The target was MutT3, a protein from Euzebya pacifica, although the sequence used may represent only one domain of it. Its binding site comprised an exposed β-strand and the helices and loops around it. The binder was a 75-residue miniprotein.

Target sequence: MNEPQDTPAGLSPTMTTMSAPLPFGAAGLLLVATDGDHARMLLARRNSNRSFPLSWSIPAGGMRQGESPIGCALREAREEIGSLPAHGVVSVITDTQHNGWTFHTVIAITRAAVPVVAAGVDRDEINTLRWVDADEGRHLNLHPGLRRVWERVSGRCDALVRRKRVIAP

Starting binder: MTIEEAIDKAFEKFAQRPSPASKFEFFLTIGEKSKPLPFRVRVEKDEDGDVDFFYFFPSGFSESASILNDFFYPN

Backbone model:
Amino acid sequence: MNEPQDTPAGLSPTMTTMSAPLPFGAAGLLLVATDGDHARMLLARRNSNRSFPLSWSIPAGGMRQGESPIGCALREAREEIGSLPAHGVVSVITDTQHNGWTFHTVIAITRAAVPVVAAGVDRDEINTLRWVDADEGRHLNLHPGLRRVWERVSGRCDALVRRKRVIAP
Amino acid sequence: MTIEEAIDKAFEKFAQRPSPASKFEFFLTIGEKSKPLPFRVRVEKDEDGDVDFFYFFPSGFSESASILNDFFYPN
């Protein structure tokens, strides 16, 4: 027997990344190397057999019930890349769409743009990993989800690198 | 608890607040229960809803802590 025919006040999630429905939103990890004058951000090129093939994105996926954006971003990145460079989470940028669906970009700093190889259990999702600055990223074939937020995200990352040199508590 | 777990906890507490721009400080402990290390994290939310974390904790006890200390307290 179906109990109440209650329709939740919220909206059913819709896909914005061409992946399966993600009722709790999604999150991804953006590593930022801080040793230069500008932020260098680690992007992941999608493999040829995925939606938006060979476009550039970040490691990301759907949040599980009760999973935080930070937890999700780290989990998905570890599943795809494996062992991550040492890092520390410093920011979360949230893209909330008109239907209420959210994508969270979790920004974590690392010391330098060291080579990273996809070695996780889901490594076949990644064609190539590349450190890019804001201008390089702007001119890449970005996944539509990343394109939506590129200027906002890359500008924040550059501000973080610049702020490192002058921030005091 | 780990730095990641502490930050996640701070973010979740902050996410329950419906403010368009706000700043909060949390006093948390990290490390194992037998050797807890207190630290302070400041969470700031801007007008777009984006969140920044600022850390005030003791010397680096992990590579992540060292990276964060060097970032927030450069020589």

Every structure described here was computed, and every verdict on binding came from a prediction rather than a measurement.

The binder's third strand paired with the target's strand at Val90 and Val92. Its first helix lay by the target's Ser68–Leu74, and its second by the target's Ile109 and Arg111. Each step mutated the parent, the best binder up to that point.

## Step 1: Strand 3 and helix 2

Val51→Ile/Asn69→Tyr/Pro74→Asp ranked about level with the parent. Position 51 held the target's Ser91 and Val92 through backbone hydrogen bonds, which isoleucine made just as valine had. Neither Tyr69 nor Asp74 found a lasting partner.

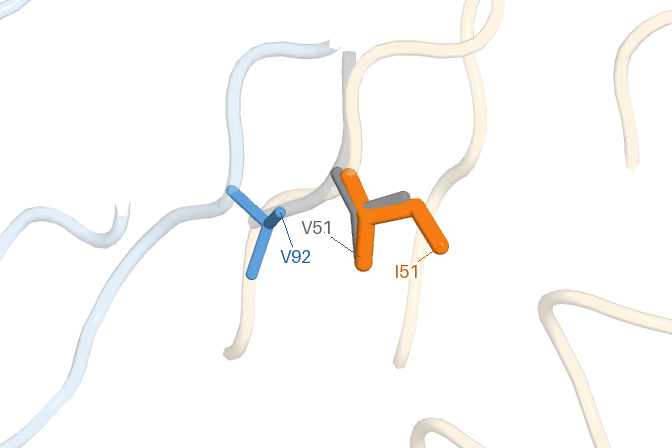
Val51→Ile beside the target's Val92, with the old side chain gray, the new one orange and target residues blue. Throughout, dashed lines are the polar contacts of just the one model drawn; the text goes by what most predictions agree on, which may be fewer bonds.

## Step 2: An amide and a phenol

Asp52→Gln/Phe71→Tyr left the ranking essentially unchanged. Glutamine kept the hydrogen bond to the target's Ser91 and rested against Arg156 without the former salt bridge. Tyr71 retained the ring's contacts with the target's Ile109, Leu160 and Lys164, adding a hydrogen bond to Leu160's backbone. Either both changes mattered little or they offset each other.

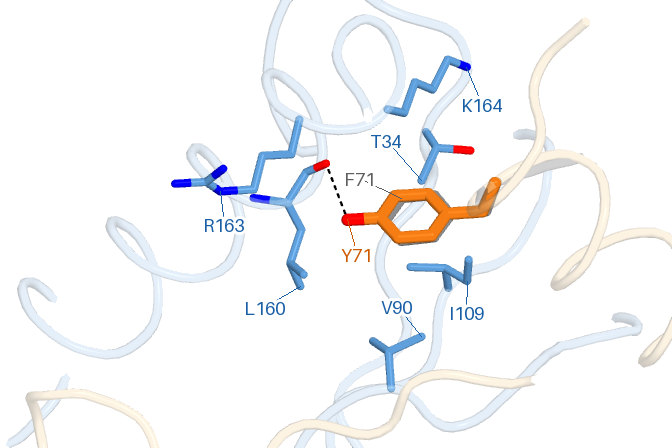
Phe71→Tyr among the target's Ile109, Leu160 and Lys164.

## Step 3: The aromatics of strand 3

Phe53→His/Tyr55→His ranked far worse, and the binder could no longer be placed reliably. In the parent, Phe53 covered the target's Ile70, Val89 and Val90, while Tyr55 hydrogen-bonded to Val89's backbone. Smaller, more polar histidine probably suited this hydrophobic surface poorly, though the two mutations were not separated.

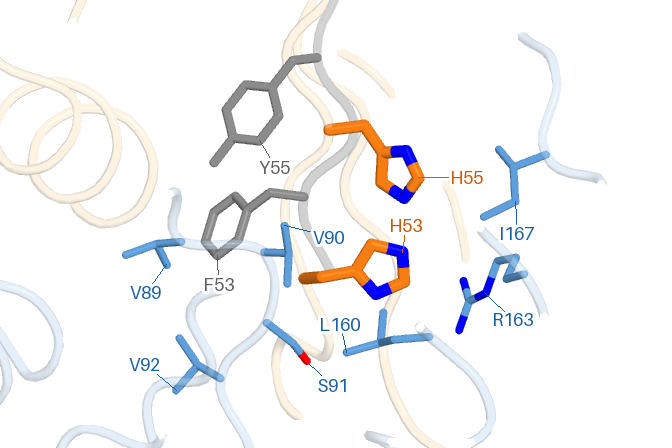
Phe53→His/Tyr55→His laid onto the parent's pose, near the target's Val89, Val90 and Val92.

## Step 4: The aspartates at 46 and 50

Asp46→Tyr/Asp50→Glu ranked worse. Tyr46 gave up a salt bridge to the target's Arg156. Glu50 still paired with that arginine but lost Arg152 and the hydrogen bond to Thr94's backbone. The binder's Asp48 took over Arg152, apparently without making up the loss.

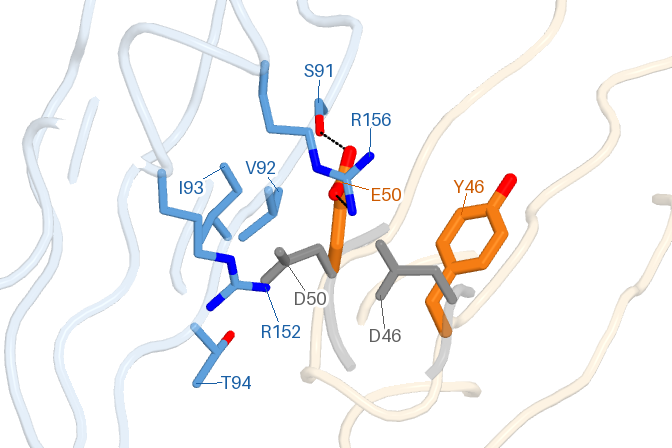
Asp46→Tyr/Asp50→Glu near the target's Thr94, Arg152 and Arg156.

## Step 5: One change in each helix

Asp8→Ser/Tyr73→Ile ranked better and became the parent. Serine preserved the hydrogen bond to the target's Ser68 without carrying a charge. Tyr73 had only grazed the target's Pro169, whereas isoleucine settled against Ile167. The binder's Ile67 also gained the target's His87 and Thr110, and Phe71 gained Arg163, suggesting a better-seated second helix.

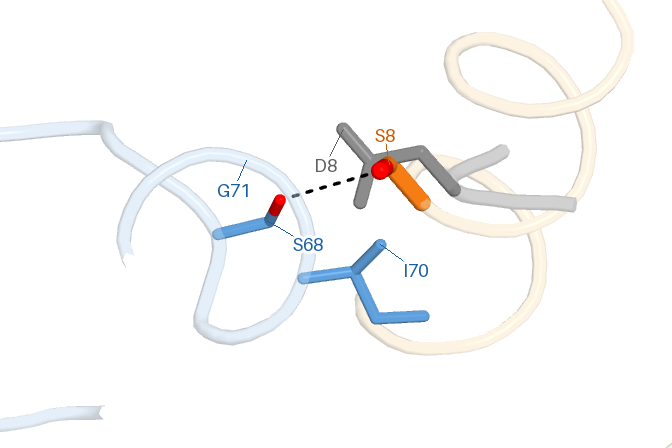
Asp8→Ser beside the target's Ser68, Ile70 and Gly71.

## Step 6: Positions 4 and 49

With Glu4→Val/Gly49→Tyr, the design ranked far worse and had no dependable docking arrangement. Glu4 had lain against the target's Leu74 and formed a salt bridge with Arg78, which valine cannot do. Gly49 had only brushed the target's Thr94, but a bulky replacement might have strained the start of the binder's strand.

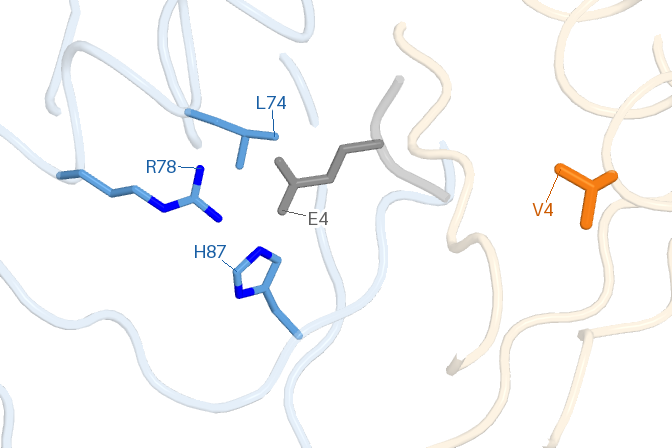
Glu4→Val laid onto the parent's pose, by the target's Leu74, Arg78 and His87.

## Step 7: Positions 12 and 71

Glu12→Lys/Phe71→Tyr made no real difference to the ranking. Lysine stayed against the target's Ser68 and added a hydrogen bond to Gly66's backbone. Tyr71 kept the target's Ile109 and hydrogen-bonded to Thr34 and Val166, but left Val90, Leu160 and Arg163. As in step 2, extra hydrogen bonds brought no net gain.

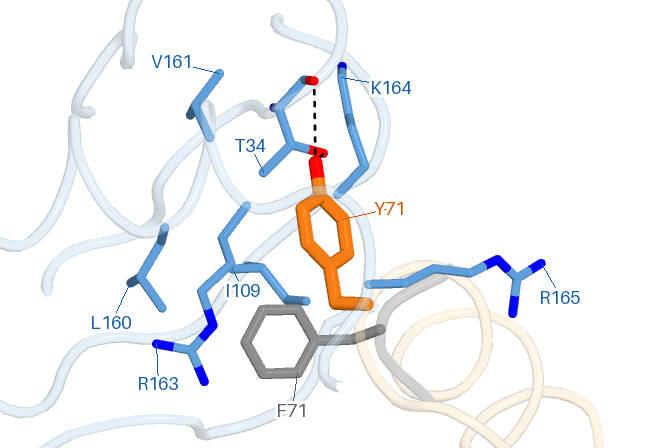
Phe71→Tyr near the target's Thr34, Ile109 and Lys164.

## Step 8: A hydroxyl and an isomer

Phe11→Tyr/Ile67→Leu ranked on a par with the parent. Tyrosine still covered the target's Pro69, Ile70 and Val92, though no longer His104. Leucine reproduced isoleucine's contacts with the target's His87, Ile109, Thr110 and Arg111, so this patch seemed to accept either shape.

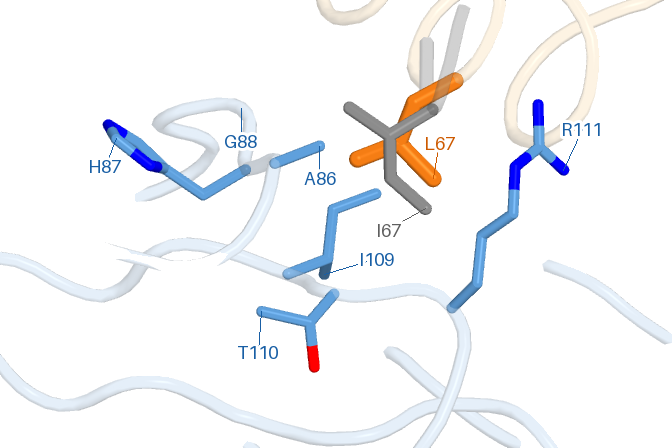
Ile67→Leu against the target's His87, Ile109, Thr110 and Arg111.

## Step 9: Positions 7 and 68

Ile7→Tyr/Leu68→Met ranked far worse. Tyr7 met the same target residues as isoleucine, Ile70 and Val89, while position 68 moved from the target's Gly88 to Ile109. The binder's Phe71 lost the target's Arg163. These modest shifts did not explain so large a fall.

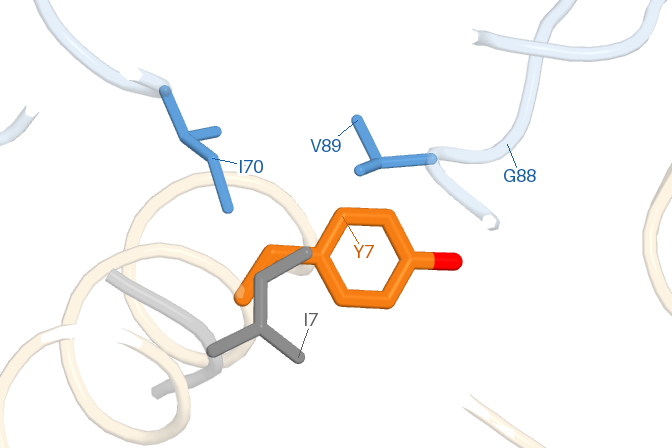
Ile7→Tyr beside the target's Ile70, Gly88 and Val89.

## Step 10: Two acidic residues

Glu4→Ile/Asp50→Glu also ranked far worse. Isoleucine kept the target's Leu74 but forfeited the salt bridge to Arg78. Glu50 reached both Arg152 and Arg156 on the target, yet again missed Thr94's backbone, perhaps because it was too long. The binder's second helix also lost its hold on the target's Arg111.

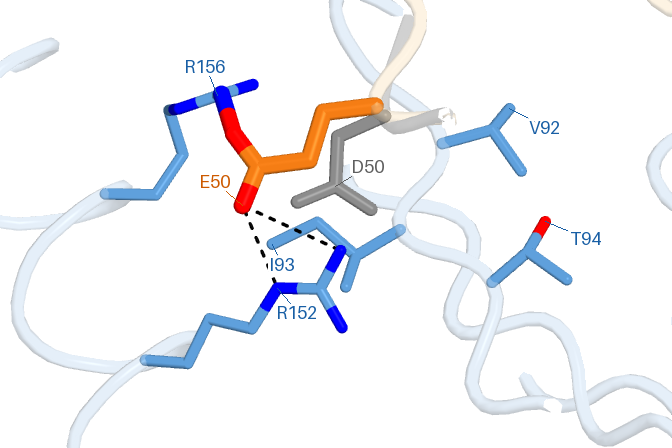
Asp50→Glu near the target's Thr94, Arg152 and Arg156.

## Step 11: Helix 1 and the start of strand 3

Gln16→Thr/Gly49→His/Val51→Met ranked worse. Thr16 lost glutamine's contact with the target's Pro69, and His49 found no stable partner. Met51 left its backbone pairing with the target's Val92 to lie against Asp95, Val149 and Arg152. The binder shifted, with Asp50 and Asp52 now pairing with the target's Thr96 and Thr94, an apparently less favorable strand register.

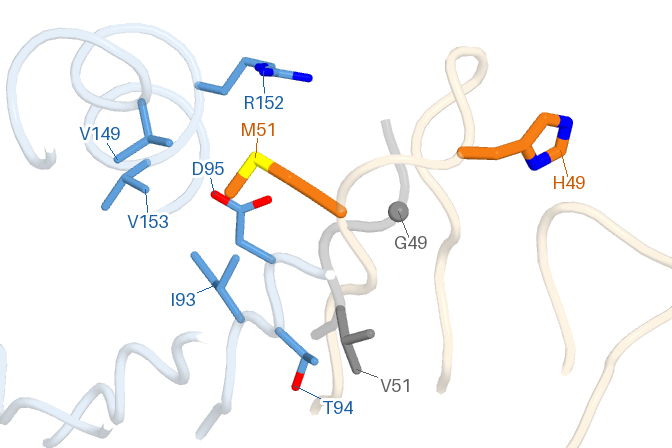
Gly49→His/Val51→Met, with the parent laid onto the new pose, near the target's Asp95, Val149 and Arg152.

## Step 12: Positions 11 and 74

Phe11→Tyr/Pro74→Asp ranked better, and both mutations were carried forward. Tyr11 again kept the target's Pro69, Ile70 and Val92 and released His104, while position 74 had no regular contact before or after. The binder's Phe71 and Ile73 even lost the target's Arg163 and Ile167, respectively. The contacts did not account for the gain, and each mutation had earlier appeared in a neutral combination.

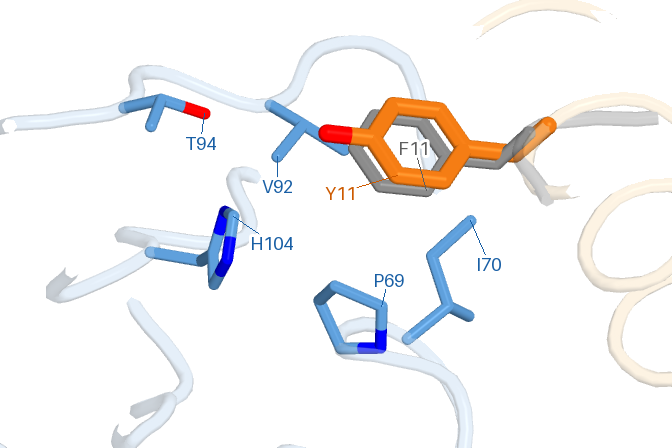
Phe11→Tyr among the target's Pro69, Ile70, Val92 and His104.

## Step 13: Strands 1 and 3

Ile30→Val/Asp52→Met ranked worse. Position 30 stayed out of the interface. Methionine replaced a hydrogen bond to the target's Ser91 and a salt bridge to Arg156 with simple packing against both, and the binder's Asp50 lost Arg156 too. Those losses might have mattered, as might a smaller side chain within the binder's own fold.

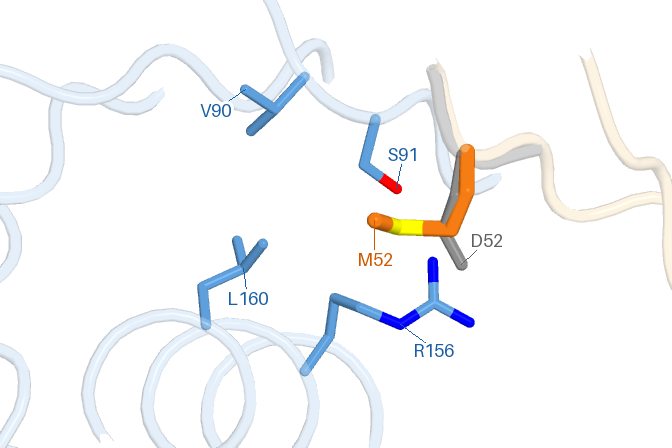
Asp52→Met beside the target's Ser91 and Arg156.

## Step 14: Positions 7, 11 and 66

The ranking was far worse for Ile7→Leu/Tyr11→Thr/Ser66→Gln. Leu7 no longer engaged the target's Ile70 and Val89, and small Thr11 only skimmed Ile70 where the ring had also covered Pro69 and Val92. Gln66 lost a marginal contact with the target's Arg111. Uncovering the hydrophobic patch under the first helix was the likeliest cause.

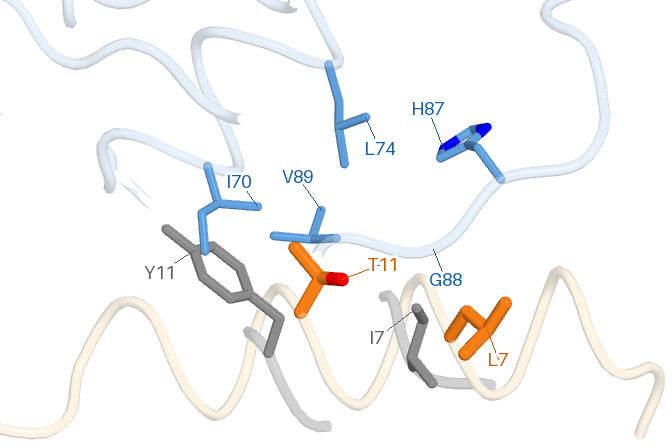
Ile7→Leu/Tyr11→Thr, with the parent laid onto the new pose, near the target's Ile70 and Val89.

## Step 15: Positions 52, 66 and 69

Asp52→Met/Ser66→Pro/Asn69→Tyr ranked better and replaced the parent. Methionine again gave up aspartate's polar bonds, this time lying against the target's Arg156 and Leu160. Pro66, like serine, only grazed the target's Arg111, and Tyr69 made no lasting contact. Proline may have steadied the start of the second helix. Given step 13, methionine alone could not be credited.

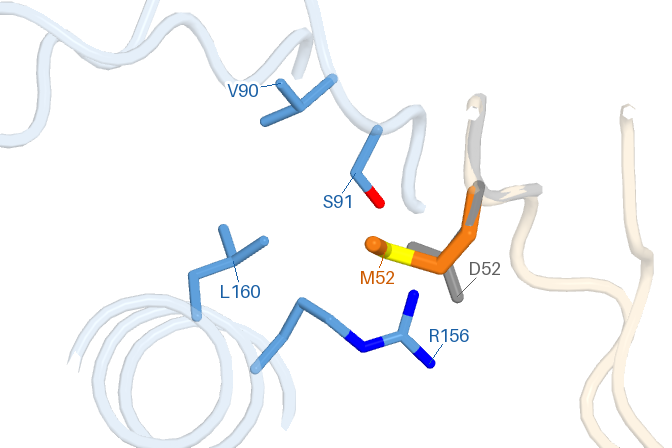
Asp52→Met near the target's Ser91, Arg156 and Leu160.

## Step 16: Positions 8 and 72

Ser8→Asp/Phe72→Leu ranked far worse. Aspartate kept the hydrogen bond to the target's Ser68, but leucine made only glancing contact with Val90, where phenylalanine had sat firmly. The pose shifted, pulling the binder's Ile67 off the target's Ala86 and His87. Since the starting design had accommodated Asp8, the lost ring was the stronger suspect.

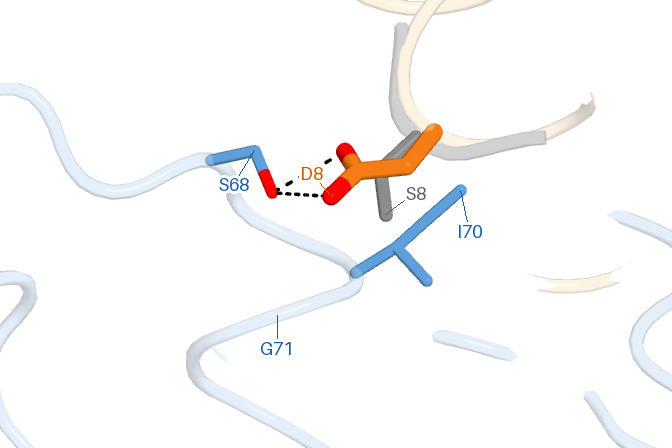
Ser8→Asp beside the target's Ser68, Ile70 and Gly71.

## What the target asked of a binder

The best design came from step 15 and carried Asp8→Ser/Phe11→Tyr/Asp52→Met/Ser66→Pro/Asn69→Tyr/Tyr73→Ile/Pro74→Asp. It ranked far better than the start, with a confidently predicted interface.

Final binder: MTIEEAISKAYEKFAQRPSPASKFEFFLTIGEKSKPLPFRVRVEKDEDGDVMFFYFFPSGFSESAPILYDFFIDN

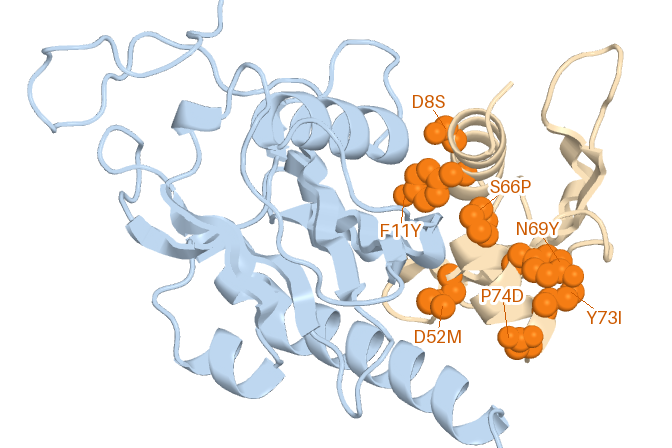
The final complex, with the target pale blue, the binder pale orange and side chains that differ from the start as orange spheres.

The predictions favored backbone pairing from binder positions 51 and 53 to the target's Val92 and Val90, flanked by hydrophobic side chains. These were Ile7 and an aromatic at 11 near the target's Ile70, Phe53 and Phe72 over Val90, and isoleucine or leucine at 67 with an aromatic at 71 against Ile109.

Around that core, they favored keeping Asp46 and Asp50 facing the target's Arg156 and Arg152, and Tyr55 bonded to Val89's backbone. Glu4 also appeared worth keeping, although the final model lacked its salt bridge. Position 52 did not require a charge.

Lower-ranking designs had smaller or more polar residues in place of the rings at 11, 53, 55 or 72, hydrophobic residues at 4, glutamate at 50, or bulk at 49. Because mutations always came in groups, these were inferred cautions, but the predictions favored avoiding such changes and preserving the strand register.